# Designing a minibinder against a Capnocytophaga helix-turn-helix protein

The target was a DNA-binding helix-turn-helix protein from Capnocytophaga.

Target sequence: MKLRIKEVQQKKEVKNVDIANNLGMSPQMIAYYHTGDRTPTFATLEKIAEYLQCNALELLTPPEGFTHFYDEQGRWLGIVRKYPYQDKEADALQQKEQYEQDKKEE

Starting minibinder sequence: DFDIEEILRVISKITDGKPELVKLTKKGLVIALSDKKYFKKVRRELKKLGVKVRAIVTFPVKPGKSPEEYYREAYRKLKKAFQ

This is the structural model for those sequences.
């Protein structure tokens, strides 16, 4: 799974050396996490998230079919399953609404 | 150890691909699902994975709501349950 540590740390204006010093590791190890040459354990990821003041799940790229969900202020709310319109009841209602709209425009 | 992809897909398999929202807290995973009928099996399967579940709430799918509106409301219910 790809990591989002670089993206999050850049937004918070945190350098590799700052993370590395807090965790007692070299800045090169942080660079390896960014390139994917090394993968942190989840426990290490939790420590990085704590330092960055974010959720550990926020540092992960969600697998296919899922996405990070944010509020209007850009605050991370959780990982969600993409596109709940696959529900048959929701699909049927959406089709009905489209049909009624087309009918009015004619 | 902690495999979020496995967790997300286990939940999605139990719910037959219906909406789910997950967030990790210090006291465990918090989850919003579309129907209460999924709660026991989700708790059981996540326990088998060694995952601590703090809470699961239900937020039924509402026709005519965008995915963004649905998940925003589900999150509000989830947050309210832990205040």
């Amino acid at each position: 799974m790809k990591l989002r540590i670089k993206e999050v740390q850049q937004k918070k204006e945190v350098k590799n050396v700052d993370i590395a010093n807090n965790l007692g590791m070299s800045p090169q190890m942080i660079a390896y996490y960014h390139t994917g040459d090394r993968t942190p354990t989840f426990a290490t990821l939790e420590k990085i998230a704590e330092y960055l003041q974010c959720n550990a799940l926020e540092l992960l790229t969600p697998p296919e079919g899922f996405t990070h969900f944010y509020d209007e202020q850009g605050r991370w709310l959780g990982i969600v399953r993409k596109y709940p319109y696959q529900d048959k009841e929701a699909d049927a209602l959406q089709q009905k609404e489209q049909y009624e709209q087309d009918k009015k425009e004619e | 150890d902690f495999d979020i992809e496995e967790i997300l897909r286990v939940i999605s398999k139990i719910t037959d691909g219906k909406p789910e929202l997950v967030k990790l807290t210090k006291k465990g995973l918090v989850i919003a699902l579309s129907d209460k009928k999924y709660f026991k099996k989700v708790r059981r399967e996540l326990k088998k994975l060694g995952v601590k579940v703090r809470a699961i709430v239900t937020f039924p799918v509402k026709p005519g709501k965008s995915p963004e509106e649905y998940y925003r409301e589900a999150y509000r219910k989830l947050k309210k349950a832990f205040q």

All structures and binding outcomes described here were predicted by computer, and none was measured.

## The binder's helices and the start of strand 1

The first design made the substitution Leu8Ile in the binder's helix 1, and it was predicted to weaken binding greatly compared with the starting design. Leu8 had rested against the target's Pro63, Phe66 and Ile79, whereas with isoleucine the binder could not be placed reliably. The two side chains are alike in size and hydrophobicity, so shape probably mattered: isoleucine branches closer to the backbone and may have fitted this patch poorly. Leu8 was kept.

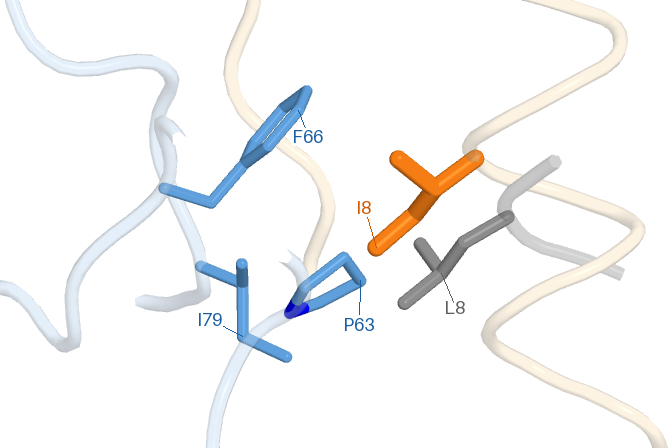
Leu8Ile beside the target's Pro63, Phe66 and Ile79, with the old side chain in gray, the new one in orange and target residues in blue. Throughout, dashed lines are the polar contacts of just the one model drawn; the discussion ignores those that don't recur across predictions.

Glu20Ala, in the binder's strand 1, was predicted to strengthen binding. Glu20 had lain against the target's Phe66 while its backbone hydrogen-bonded to that of the target's Arg81. Alanine kept only the backbone bond. As the binder shifted, its Ser12 met Phe66, its Leu8 and Pro67 left the target's Ile79 and Tyr83 respectively, and its Lys79 moved away from the like-charged target Arg75. Removing a carboxylate from an aromatic surface may have helped, as may the eased repulsion. This became the best design so far.

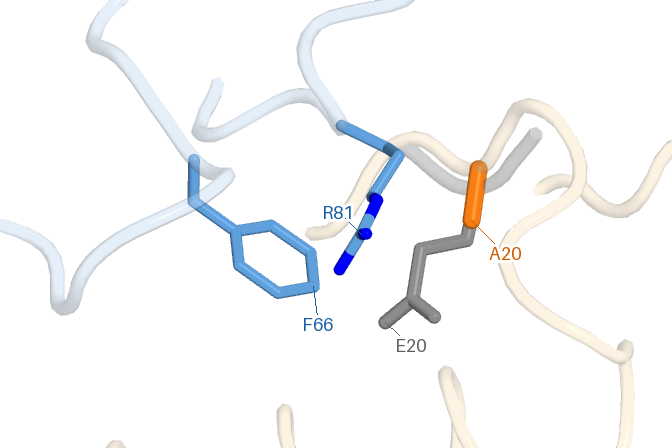
Glu20Ala with the target's Phe66 and Arg81.

With Glu68Asp in helix 3, predicted binding was about the same as for the Ala20 design. The shorter side chain only grazed the target's Phe69, on which glutamate had rested, and a shift of the binder broke a salt bridge between its Arg72 and the target's Glu72. Neither contact appeared essential, and the substitution was not carried forward.

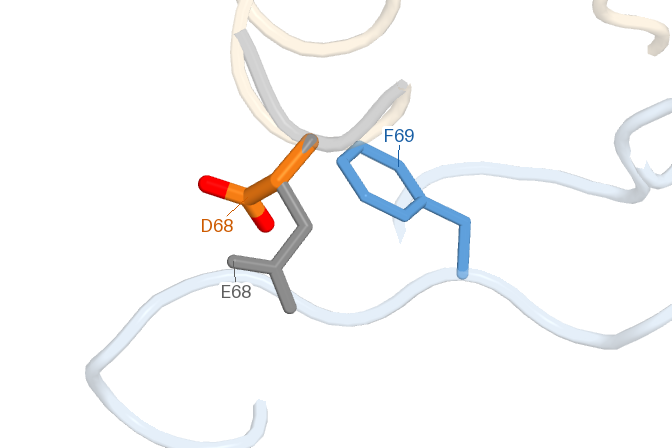
Glu68Asp near the target's Phe69, with the old binder laid onto the new pose.

Leu8Ser brought a large predicted loss against the best design so far. Leucine had covered the target's Pro63 and Phe66, and with serine no dependable binding arrangement emerged. A small polar side chain would be expected to cover that nonpolar surface badly. Taken with the isoleucine result, this suggested a need for both the bulk and the shape of leucine, which stayed.

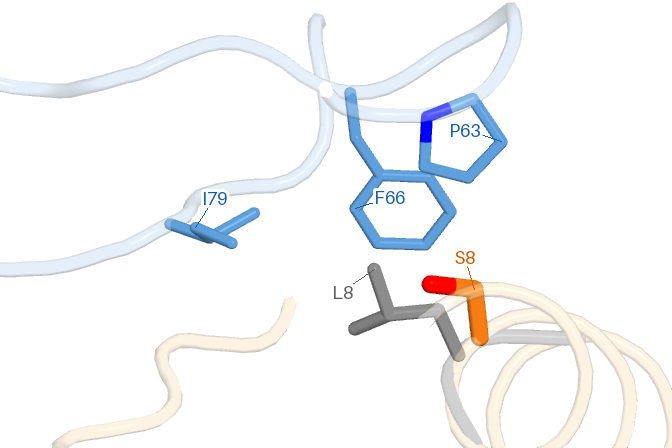
Leu8Ser laid onto the earlier design's pose, with the target's Pro63, Phe66 and Ile79.

## The paired strands and the binder's N-terminus

Val22Ile left the modelled interaction essentially unchanged. Both residues formed a main-chain hydrogen bond with the target's Ile79. Valine and isoleucine are both beta-branched and well suited to strands, so the pairing probably had little to gain or lose from the added carbon. Val22 remained.

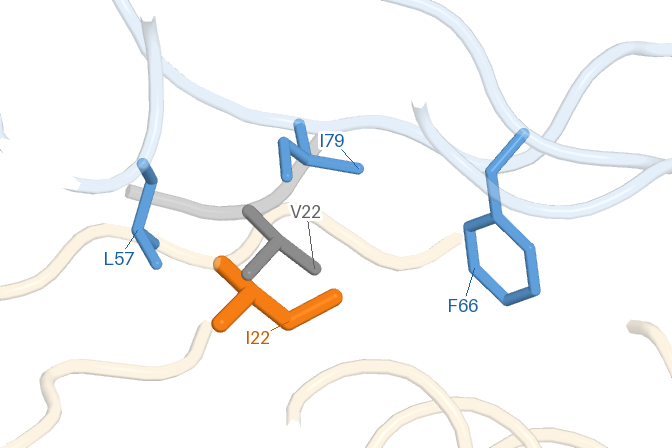
Val22Ile among the target's Leu57, Phe66 and Ile79.

The next design combined Phe2Leu/Glu5Ala/Ala20Met, and predicted binding held level. Leu2 took over the contact with the target's Phe42, while Ala5 stayed on the target's Pro63 but no longer reached its Met1. Met20 preserved the backbone bond and laid its side chain against the target's Phe66 and Arg81. The binder also moved, bringing its Asp1, Leu8 and Leu21 against the target's Phe42, Ile79 and Gly78 respectively. The extra contacts yielded no net benefit, although opposing effects could have cancelled, and the set was dropped.

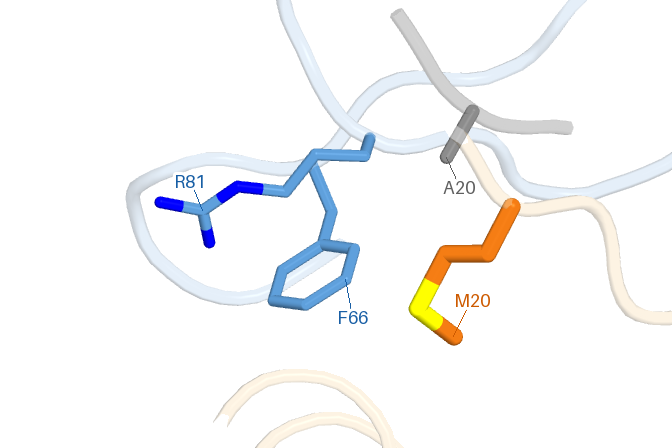
Ala20Met with the target's Phe66 and Arg81.

Ile4Leu/Ala20Val/Lys23His was predicted to boost binding over the Ala20 design. In helix 1, Ile4 had touched the target's Met1, Leu57 and Leu60; Leu4 kept Leu60 and traded the others for Pro63 and Ile79. Val20 maintained the backbone bond to the target's Arg81. His23 lay against the target's Trp76, as lysine had, and added a hydrogen bond to the backbone of the target's Leu77.

In the shifted complex, the binder's Val22 also settled against Ile79, while its Ser12 and Pro19 drew away from the target's Phe66 and Tyr83 respectively. Closer hydrophobic packing around Ile79, the new hydrogen bond and valine's preference for strands were all plausible contributors, but no substitution was tested alone. All three were carried forward in what was now the best design so far.

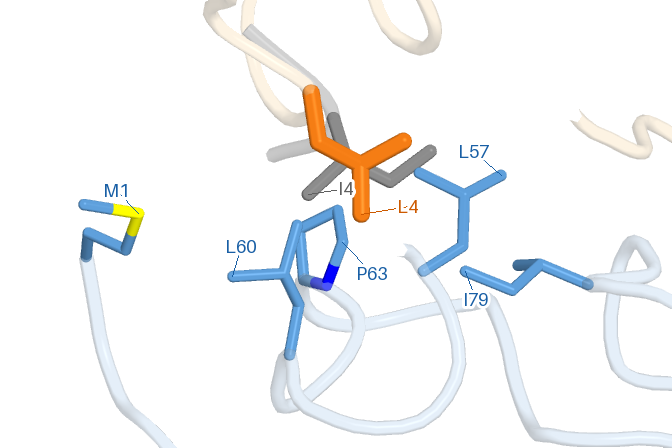
Ile4Leu with the target's Met1, Leu57, Leu60, Pro63 and Ile79.

On that background, Val20Ile/His23Tyr/Phe59Gln made no appreciable difference to predicted binding. Ile20 added side-chain contact with the target's Phe66 and Arg81. Tyr23 leaned on the target's Trp76 and Leu77 but lacked histidine's hydrogen bond, and binder loop position 59 had no lasting contact in either form. A shift let the backbone of the binder's Lys18 bond to Arg81 and returned its Pro19 to the target's Tyr83. These additions may have offset the lost bond. None of the substitutions was retained.

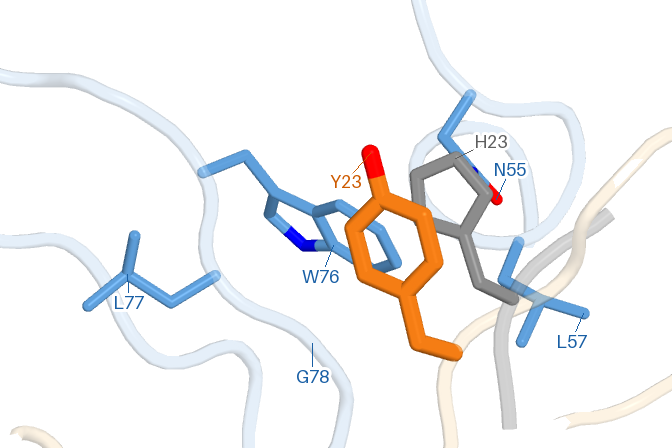
His23Tyr with the target's Asn55, Leu57, Trp76, Leu77 and Gly78.

## Around the target's Phe69, Arg81 and Pro63

Predicted binding was about as strong with Tyr71Asn, in the binder's helix 3, as without it. Asparagine still touched the target's Phe69 and Val80 but gave up tyrosine's hydrogen bond to the backbone of the target's Arg81, while the binder's Leu21 gained contact with the target's Gly78. The ring and its hydroxyl thus seemed dispensable, though Tyr71 stayed in the best design so far.

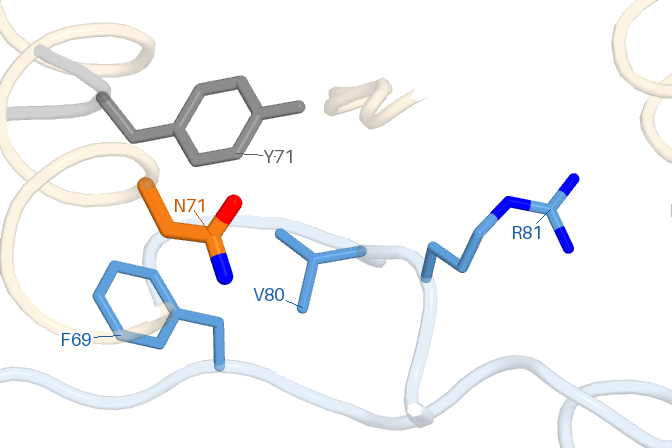
Tyr71Asn with the target's Phe69, Val80 and Arg81.

Ser12Gln, in helix 1, gave neither a predicted gain nor a loss. Serine had hydrogen-bonded to the target's Arg81, whereas the longer glutamine lay against the target's Phe66. The bond from the backbone of the binder's Gly17 to Arg81 also disappeared. The new packing may have compensated, or these polar contacts may have been worth little. Ser12 was kept.

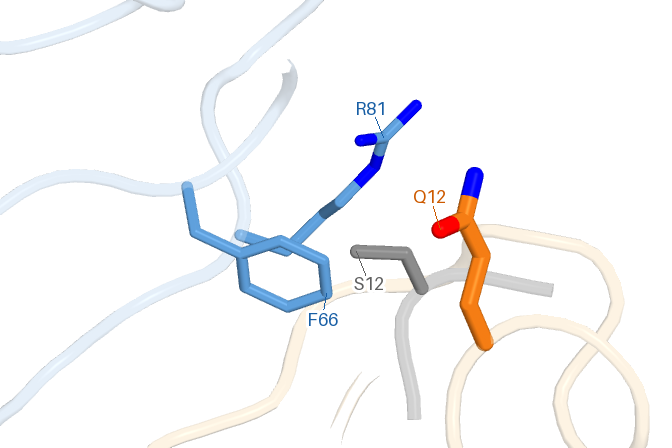
Ser12Gln with the target's Phe66 and Arg81.

The modelled interaction was likewise steady after Glu5Asp. Both acidic side chains sat against the target's Pro63, so shortening this helix 1 residue preserved its charge and its contact, which probably explained the tolerance. The substitution was not adopted.

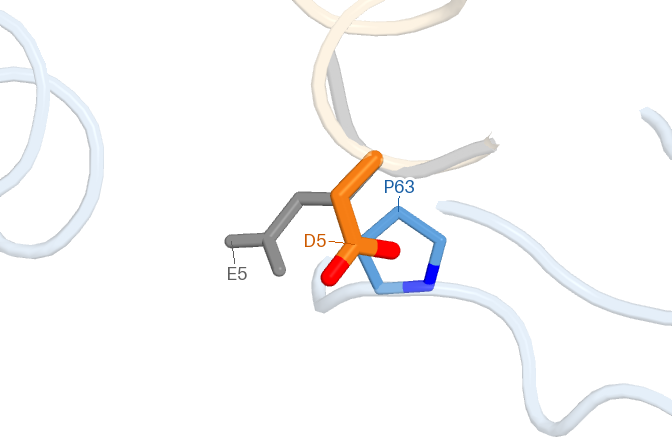
Glu5Asp beside the target's Pro63, with the old binder laid onto the new pose.

Leu24Tyr/Tyr71Thr/Arg72Phe was predicted to diminish binding. Tyr24 retained leucine's contacts with the target's Phe42 and Leu57 and its backbone bond to Asn55, and it also reached the target's Ala56 and hydrogen-bonded to Glu46. Phe72 extended arginine's contact with the target's Phe69 to Asp71 and Leu77. Thr71 held on to Phe69 but lost the target's Val80 and the bond to Arg81, and the binder shifted so that its Val22 no longer pressed against the target's Ile79.

Since Asn71 had lost the same hydrogen bond harmlessly, that loss alone was an unlikely cause. The bulkier Tyr24 may have displaced the strand, or beta-branched threonine may have suited helix 3 poorly, but the effects could not be separated. All three substitutions were set aside.

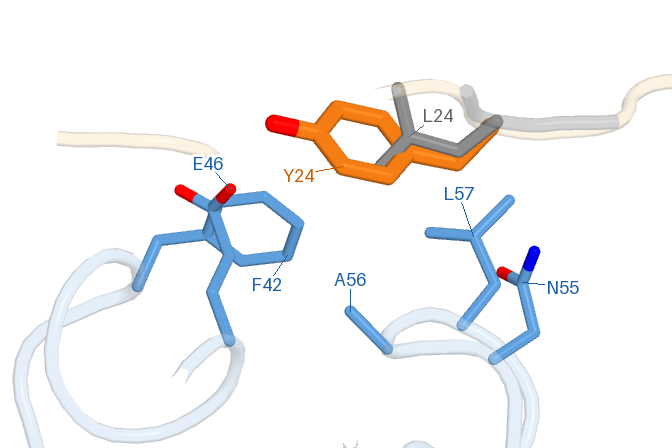
Leu24Tyr with the target's Phe42, Glu46, Asn55, Ala56 and Leu57.

## The binder's loops and the target's nonpolar patches

Lys52Arg, in a binder loop, had no notable effect on predicted binding. Neither residue made a persistent contact with the target, as would fit a neutral exchange of positive side chains outside the interface. Elsewhere, the binder's Pro67 met the target's Gln86 without evident benefit. Lys52 remained.

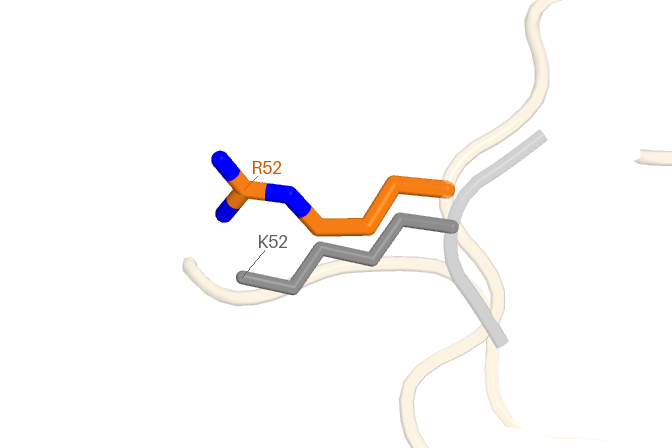
Lys52Arg, with no target residue close enough to be drawn.

With Glu5Ser/Leu8Gly/Tyr75Met, the modelled interaction became far weaker. Glu5 had touched the target's Pro63, Leu8 its Pro63 and Phe66, and Tyr75 its Leu77; the new complex was too uncertain for contacts to be assigned. Glycine removes the side chain and tends to destabilize helices, so the earlier results at position 8 made Leu8Gly the leading suspect, although the other substitutions could have contributed. The set was discarded.

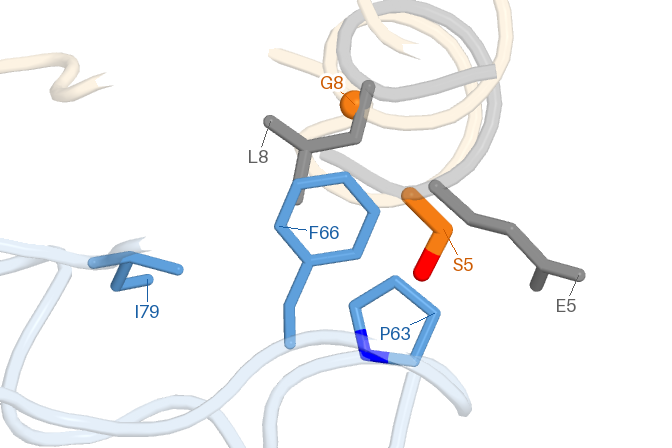
Leu8Gly and Glu5Ser laid onto the earlier design's pose, with the target's Pro63, Phe66 and Ile79.

Leu21Met, in strand 1, roughly matched the best design so far in predicted binding. Methionine preserved leucine's contact with the target's Val80 and stretched to its Phe69. The cost of ordering a more flexible side chain may have balanced the added contact, and Leu21 was retained.

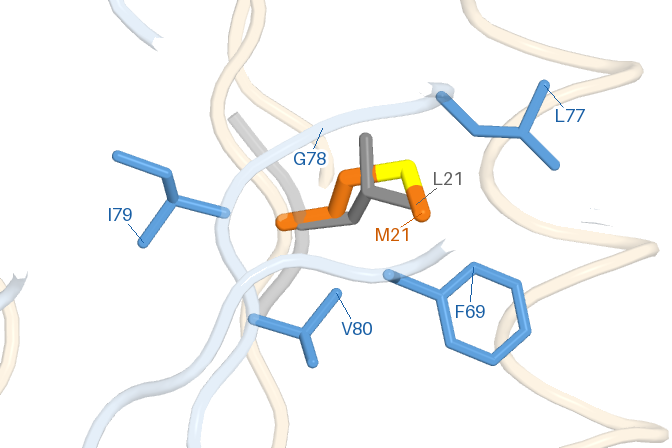
Leu21Met with the target's Phe69, Leu77, Gly78, Ile79 and Val80.

Arg72Glu reversed a charge in the binder's helix 3 and left predicted binding much as it was. Either side chain rested on the target's Phe69, suggesting that the contact relied on the nonpolar stem the two share and that charge mattered little here. The binder kept Arg72.

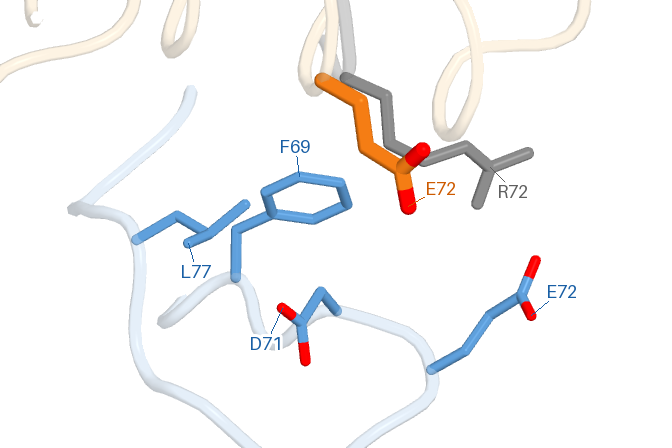
Arg72Glu with the target's Phe69, Asp71, Glu72 and Leu77.

Pro63Leu, in a binder loop, was also predicted to be neutral. Proline had only brushed the target's Gln95, and leucine found no regular partner, so the position appeared to lie at the fringe of the interface. The substitution was not carried forward.

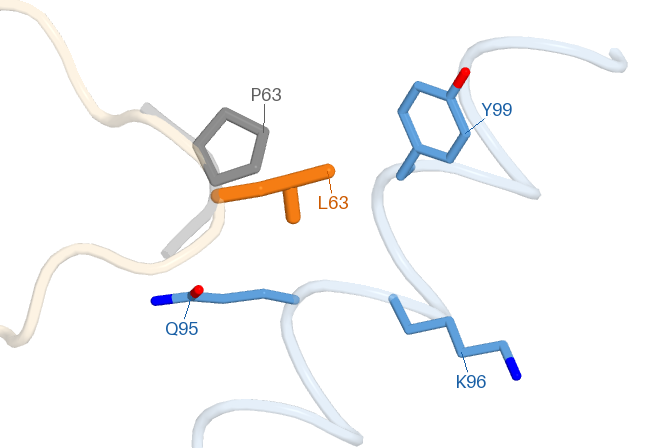
The binder's Pro63Leu with the target's Gln95, Lys96 and Tyr99.

## The interface as a whole

The best design overall arose from Glu20Ala followed by Ile4Leu/Ala20Val/Lys23His. It differed from the starting design by Ile4Leu/Glu20Val/Lys23His, and its predicted binding was far stronger, with a confidently modelled interface.

Final minibinder sequence: DFDLEEILRVISKITDGKPVLVHLTKKGLVIALSDKKYFKKVRRELKKLGVKVRAIVTFPVKPGKSPEEYYREAYRKLKKAFQ

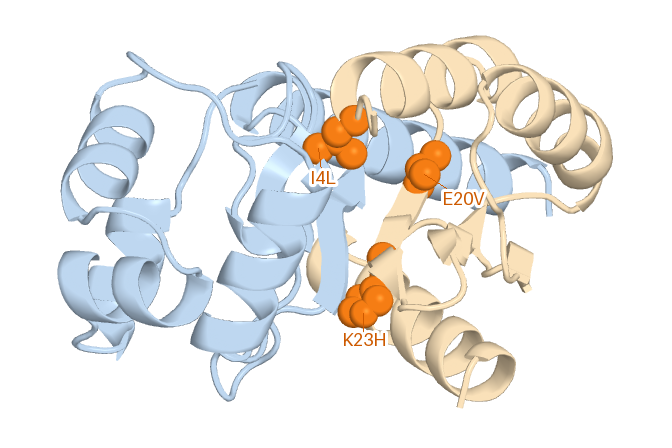
The whole final complex, with the target in pale blue, the binder in pale orange and the side chains that differ from the start as orange spheres.

The predictions favored a binder that covered the target's hydrophobic Leu60, Pro63, Phe66 and Ile79 with helix 1. Leucine at binder position 8 was the clearest requirement, and leucine at position 4 belonged to the best combination. Alongside the helix, strand 1 paired with the target's Arg81 and Ile79 through the backbones of binder positions 20 and 22. Nonpolar residues suited position 20, with no evident advantage beyond the size of valine, and valine or isoleucine served at 22. Leucine or methionine at 21 covered the target's Val80. The favored design also had histidine at 23, against the target's Trp76 and bonded to its Leu77, and leucine at 24, against its Phe42 and Leu57.

Binder positions 5, 12, 52, 63, 68, 71 and 72 each tolerated the single substitution tried there. The predictions argued against a small, polar or beta-branched residue at position 8, against glutamate at 20, and against Leu24Tyr/Tyr71Thr/Arg72Phe as a combination. They repeatedly gave no reward for simply adding contacts, and favored keeping Leu8 seated and the strand pairing intact.